# Side-chain replacements in a minibinder against PerR

This site on the peroxide-responsive repressor PerR, from Eubacteriales, asks a binder to cover exposed aromatic and small nonpolar side chains while accommodating the polar groups and charges of both signs among them. All structures and binding outcomes described here are predicted by computation, and none has been measured in a laboratory.

Target sequence: MAEKRNTKQKQVIYSVIKELKCHPTAQQLHQILMERGYNIGASTVYRVLADAVDDGIIMNVFSFDKNEHFDGNPVPHYHIICTKCGRIFDSHVPYDPEIDERGRLADEDFIISSHNLEYVGICPECQNEQE

Starting minibinder, 86 residues: PNIRVDIDALNKDPDIQRIRVNVDVDGRRRRLDLEKNQYGVAVFEFEGFSFHIFKDDDSDDPYVLLVYVVRIRVRDRQLIQVKARN

Modelled complex:
């Protein structure tokens, strides 16, 4: 019954990653799962997240820690990275696919498939901290 | 990318905490002594890749490890199983 157990564990991982707004690493997600009482091994978490990114079910994003972070929302959107705490936030700036087209027009000898846009700044919590 | 990883266990306990990693990325080599962090994962960066090393939960052999490798800011990743020497 390992296949049924693995399917249930995968569903739990998907449910939790899609619920979270904090863009966790695999290690952080594993810790959150354990804290919620799930008995899921680290290797299963890494495997499921990796497959989910490859399948386009979730996305990844990198912060200044150069660690892979995961976002349960696979719909193209932009992020903001805080220079003080390194946390990753969703941006409200509308996704603009015309950025790809501008690139194609400027670099006609390249096949351009996508773009990334990440803002860098200071989050509200870090702005409120005293020096 | 051509990535090779050799691992030596630096402690013999079934719960391996310290490892020596020999890594080769396209002919560029490094040797590191690492300790697992609070999550049970040894982590390092080399040649634009992030490496995470941890126990394979699907194996009863504590010397069977997984090496999760991802190219930073690019969707290029591998999952490599390695048996550590004792």

The starting binder sets its strands and loops against the target helix bearing A42, S43, Y46 and R47, and also reaches target Q27, F62, K66 and E68. Each design makes one replacement in the reference, which is the best design so far and initially the starting sequence.

Design 1. R75L, in a binder strand, leaves computed binding about the same. The arginine lies against target V53 and hydrogen-bonds to its backbone, whereas leucine finds no lasting partner. Binder R73 and R77 also lose contacts, but V74 and D76 gain them with target F62 and F64, which may compensate. The reference keeps R75.

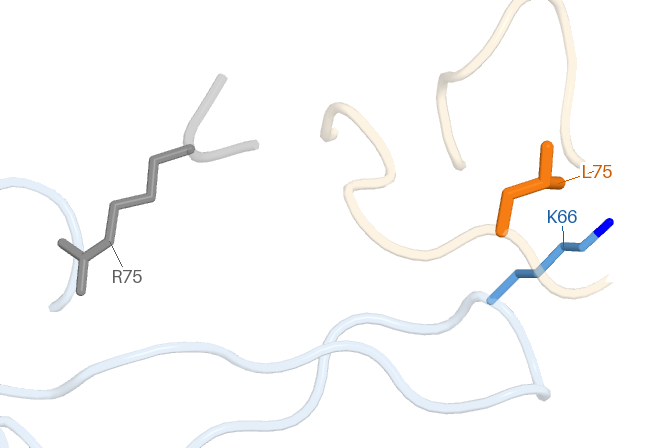
R75L near target K66, with the old binder laid onto the new pose, the old side chain gray, the new one orange and the target blue. Only one of the repeated predictions is pictured each time, with dashes for its possible hydrogen bonds; the text goes by what most predictions agree on, which may be fewer bonds.

Design 2. D56N, in a binder loop, has no clear effect on predicted binding. Aspartate only grazes target S43, and the similarly shaped but neutral asparagine grazes S43 and R47. The charge appears to contribute little in this reference, which stays as it is.

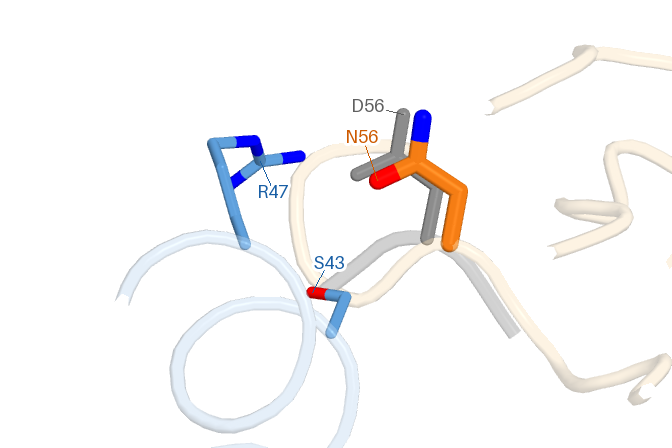
D56N with target S43 and R47.

Design 3. D56K, at the same loop position, is predicted to weaken binding. The model cannot place this design reliably, so there are no contacts to explain the result. Repulsion between lysine and target R47 is plausible, and would fit the tolerance of neutral asparagine. D56 stays.

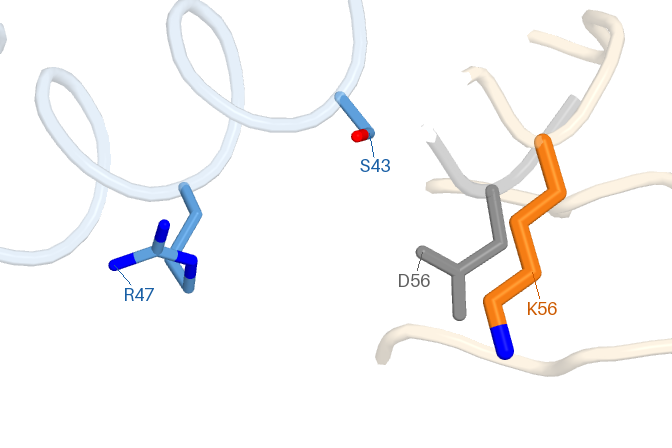
D56K with target S43 and R47.

Design 4. With L79F, in a binder strand, computed binding goes up. Leucine scarcely reaches target R47, while phenylalanine rests against both Y46 and R47. The larger, flat ring probably covers this helix face better, outweighing a lost contact between binder R73 and target F62. This design becomes the reference.

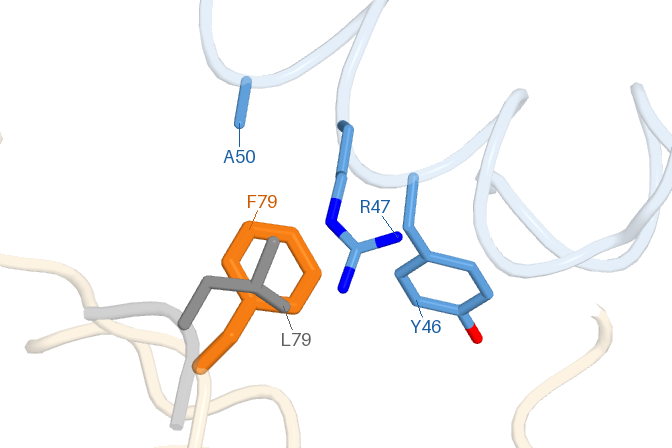
L79F with target Y46, R47 and A50.

Design 5. D57G, in a binder loop, lowers computed binding. Aspartate sits against target G41 and hydrogen-bonds to the backbone of A42 and S43; glycine keeps none of this. Backbone NH groups in a helix's first turn lack partners within the helix, so the carboxylate likely acts as a cap. D57 is retained.

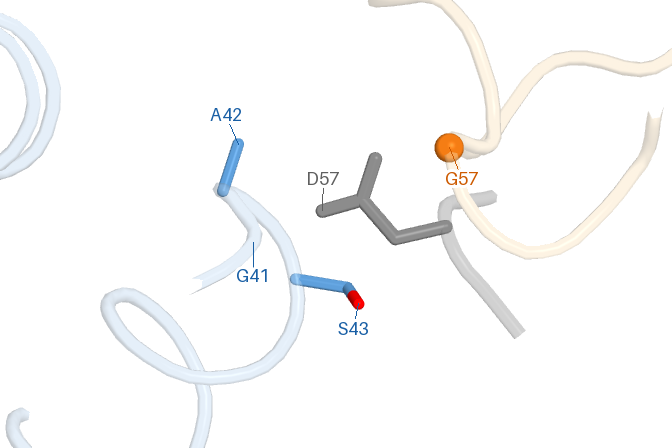
D57G with target G41, A42 and S43.

Design 6. D57H is predicted to weaken binding. Histidine touches target G41 and S43 but makes neither backbone hydrogen bond, and binder S50 and R75 lose contacts elsewhere. Together with the glycine result, this suggests that the position needs a well-placed acceptor and that filling the space is insufficient. The reference is unchanged.

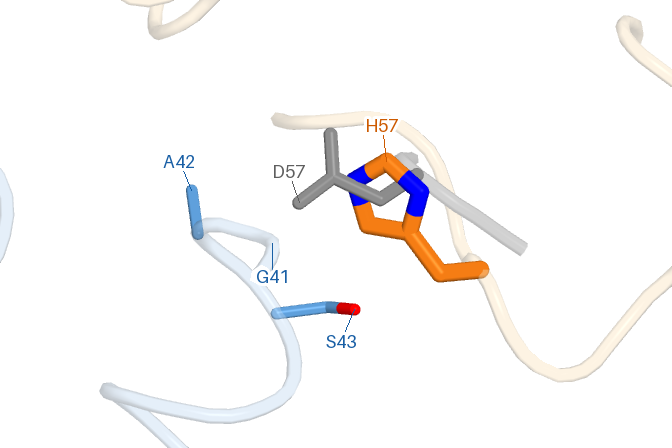
D57H with target G41, A42 and S43.

Design 7. With F79V, computed binding goes down. Valine appears too short to reach target Y46 and R47, where the ring sits. Binder D57 gains hydrogen bonds to target S43, but binder S50, I72 and R73 each lose an interaction. F79 stays.

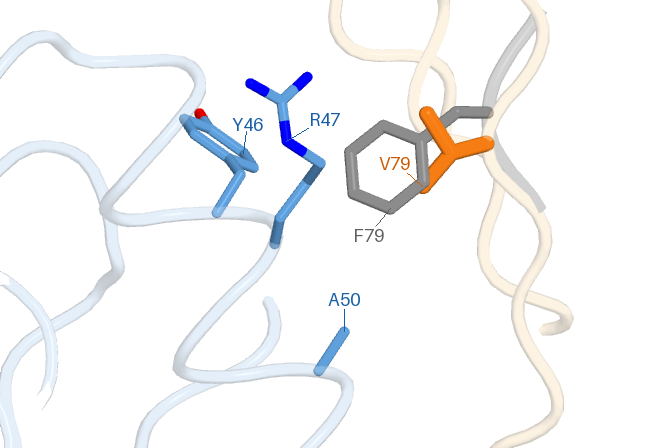
F79V with target Y46, R47 and A50.

Design 8. F54M, in a binder strand facing the helix, is predicted to strengthen binding. Both side chains lie against target A42, S43 and Y46. Nearby, binder D56 gains a salt bridge to target R47 and binder D57 gains hydrogen bonds to target S43, although binder S50 and V70 lose contacts. Flexible methionine may let the loop settle closer while preserving nonpolar cover. The new reference carries L79F and F54M.

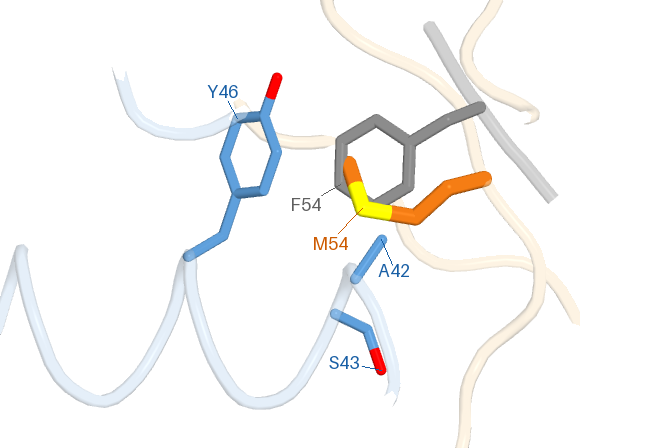
F54M with target A42, S43 and Y46.

Design 9. D58N, in the binder's acidic loop, leaves computed binding essentially level. The salt bridge to target R47 gives way to a faint contact, while binder D57 gains a hydrogen bond to the backbone of target T44. That gain, and the pairing of binder D56 with the same arginine, may cushion the loss. The reference keeps D58.

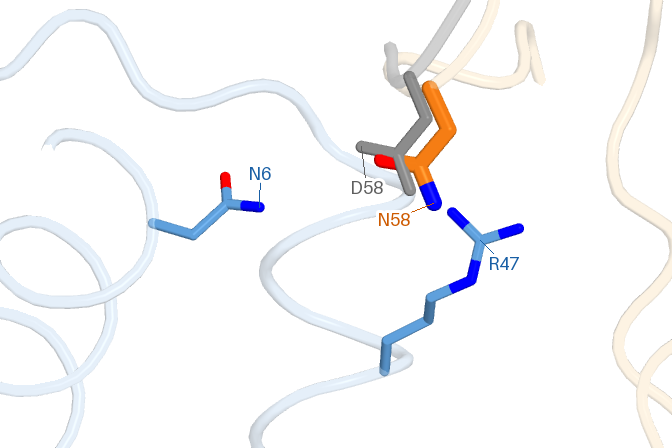
D58N with target N6 and R47.

Design 10. H52N, in a binder strand, makes little difference to predicted binding. Like histidine, asparagine touches target Y46 and hydrogen-bonds to it, and it adds bonds to target Q27 and N67. These bring no clear benefit, perhaps because exposed polar groups merely exchange water for a protein partner. H52 stays.

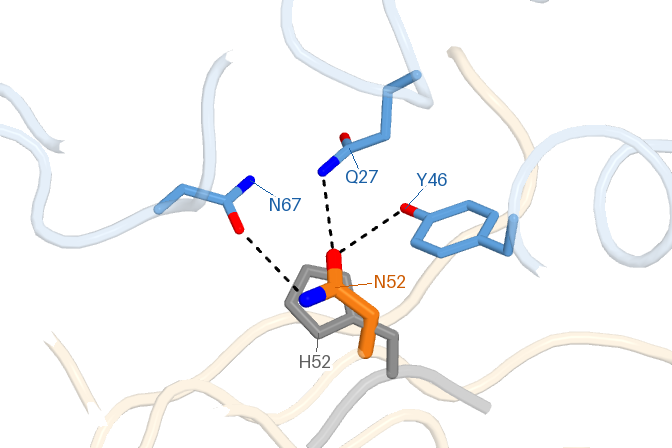
H52N with target Q27, Y46 and N67.

Design 11. With V41I, in a binder loop, computed binding holds steady. Valine meets only target Q27, while the longer isoleucine also reaches A42 and Y46. Other contacts shift both ways, with gains for binder H52, K55 and V70 and losses for Y39 and R73, so the effects may cancel. The replacement is not carried forward.

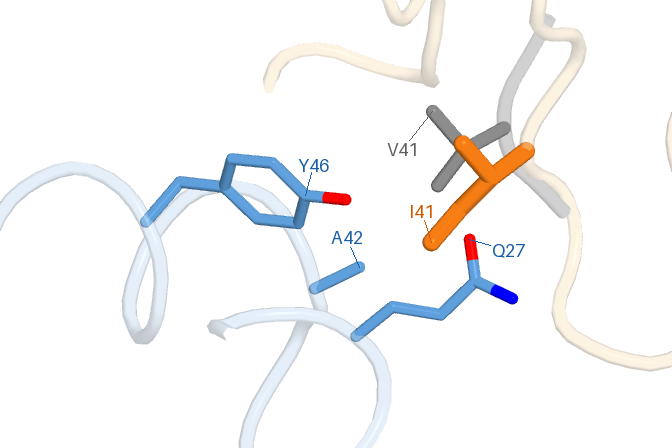
V41I with target Q27, A42 and Y46.

Design 12. F79W is predicted to weaken binding. In the current reference, phenylalanine contacts target Y46, R47 and A50. Tryptophan misses A50, and binder L66 loses its contacts with target S43 and R47. The bulkier ring may disturb its surroundings; since leucine and valine also trail phenylalanine, the position seems to have a preferred size. F79 remains.

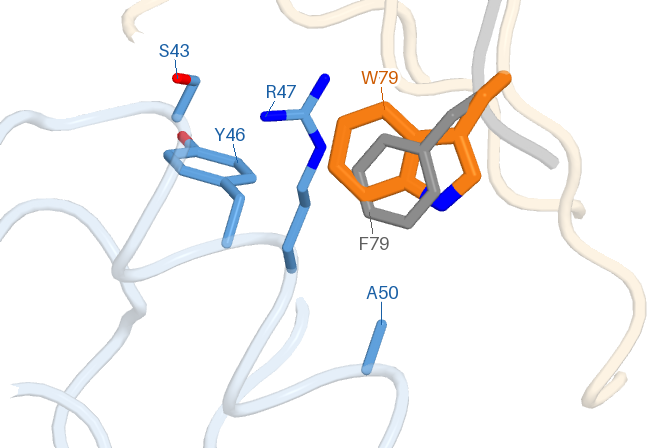
F79W with target S43, Y46, R47 and A50.

Design 13. With M54Q, computed binding goes down sharply. Glutamine still meets target A42 and Y46, and trades close packing with S43 for a hydrogen bond to its backbone. That modest change hardly accounts for so large a drop. A likely cause is the cost of burying an amide where nonpolar methionine and phenylalanine both fit. M54 stays.

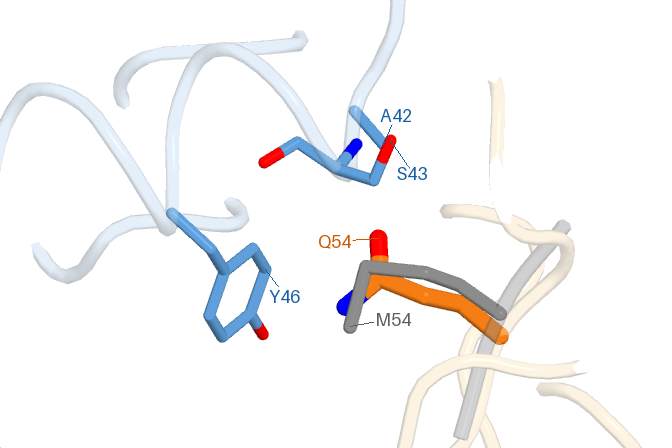
M54Q with target A42, S43 and Y46.

Design 14. D56P lowers computed binding. Aspartate now forms a salt bridge with target R47, whereas proline only brushes S43. Binder D58 loses its bridge too, and D57 shifts its hydrogen bonding from target A42 toward T44. Given that asparagine is tolerated in an earlier reference, proline's constraint on the loop may matter alongside the lost charge. D56 is retained.

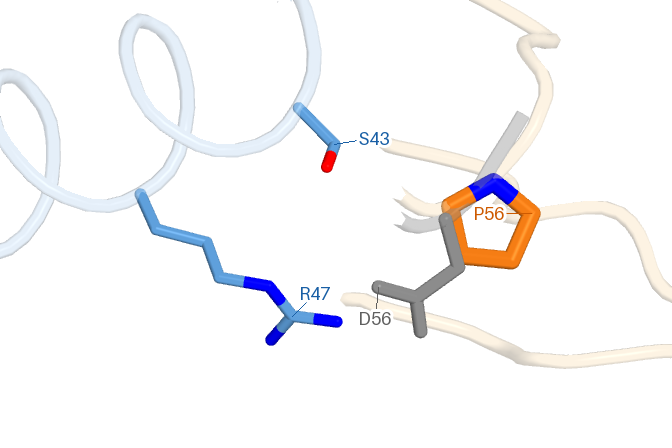
D56P with target S43 and R47.

Design 15. R75G is predicted to strengthen binding. In this reference the arginine hydrogen-bonds to target N60, while glycine makes only marginal contact with N60 and F62. Binder D57 gains a bond to the backbone of target T44, but the local contacts do not explain the improvement. Since leucine is neutral in the starting design, glycine's backbone freedom may matter more than removal of the charge. This design becomes the reference.

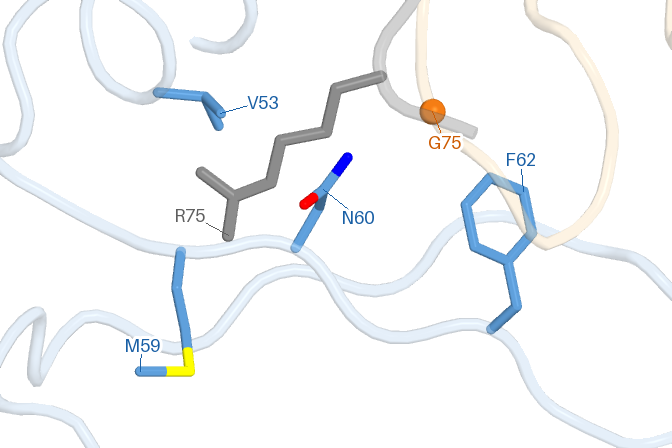
R75G with target V53, M59, N60 and F62.

Design 16. Y63R, in a binder loop, leaves predicted binding much as it is. Neither residue holds a contact with the target, which probably explains why exchanging an aromatic ring for a positive charge matters so little. Y63 stays.

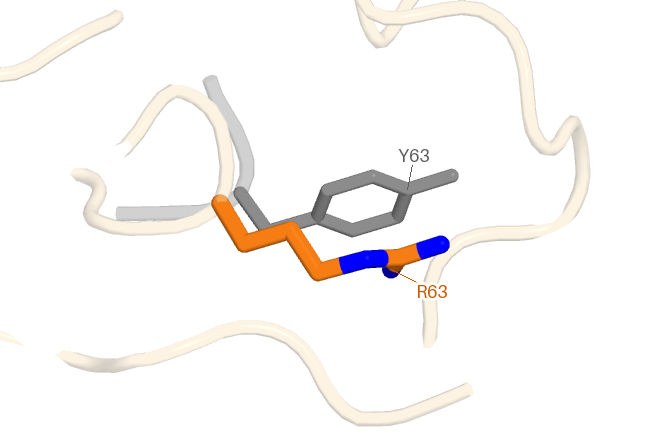
Y63R, with no target residue close enough to be drawn.

Design 17. With I72V, in a binder loop, computed binding is about unchanged. Both side chains lean on target K66, and binder V70 gains a contact with target F62. Isoleucine's extra carbon appears dispensable, and the reference stands.

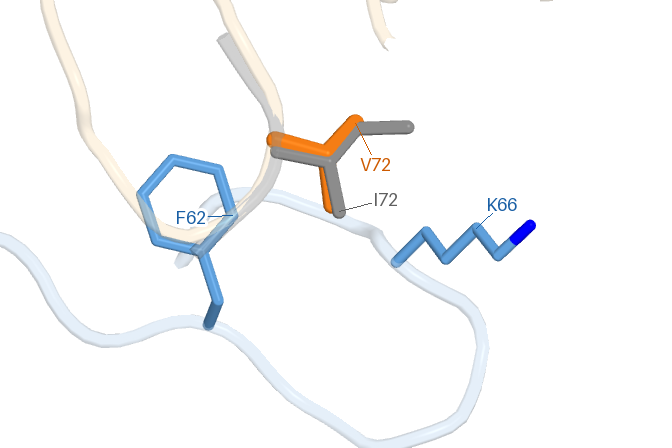
I72V with target F62 and K66.

The best of the series is design 15, which combines F54M, R75G and L79F. Its computed binding is far stronger than that of the starting design, and its interface is modelled with confidence.

Final sequence: PNIRVDIDALNKDPDIQRIRVNVDVDGRRRRLDLEKNQYGVAVFEFEGFSFHIMKDDDSDDPYVLLVYVVRIRVGDRQFIQVKARN

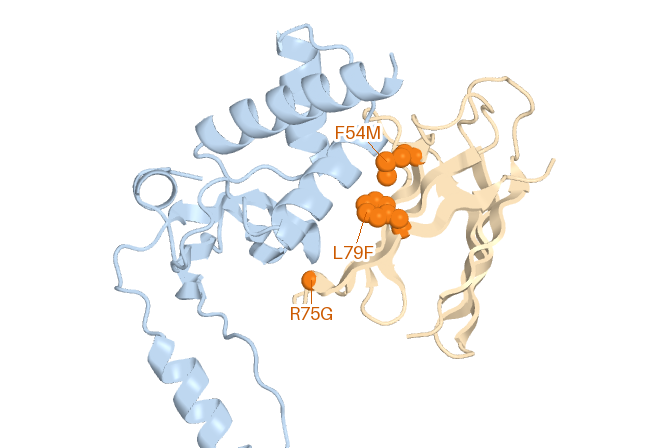
The whole final complex, with the target pale blue, the binder pale orange and the side chains that differ from the start as orange spheres.

The predictions favor a binder that both covers and caps the target helix beginning at A42. The cover comes from a flexible nonpolar side chain at binder position 54, against target A42, S43 and Y46, and from phenylalanine at binder position 79, across target Y46, R47 and A50. The cap is binder D57, which accepts hydrogen bonds from the helix's first turn. Beside it, binder D56 and D58 pair with target R47, though each tolerates asparagine in the reference where it is tried. Glycine is favored at binder position 75, for uncertain reasons.

Around this core, binder Y68 and R77 engage target Y46, D54 and E68 between them, but their importance is untested. The replacements tried at binder positions 41, 52, 63 and 72 change little, even when they add contacts. The predictions argue most strongly against a polar amide at binder position 54, and also against smaller aliphatic residues or tryptophan at 79, glycine or histidine at 57, and lysine or proline at 56.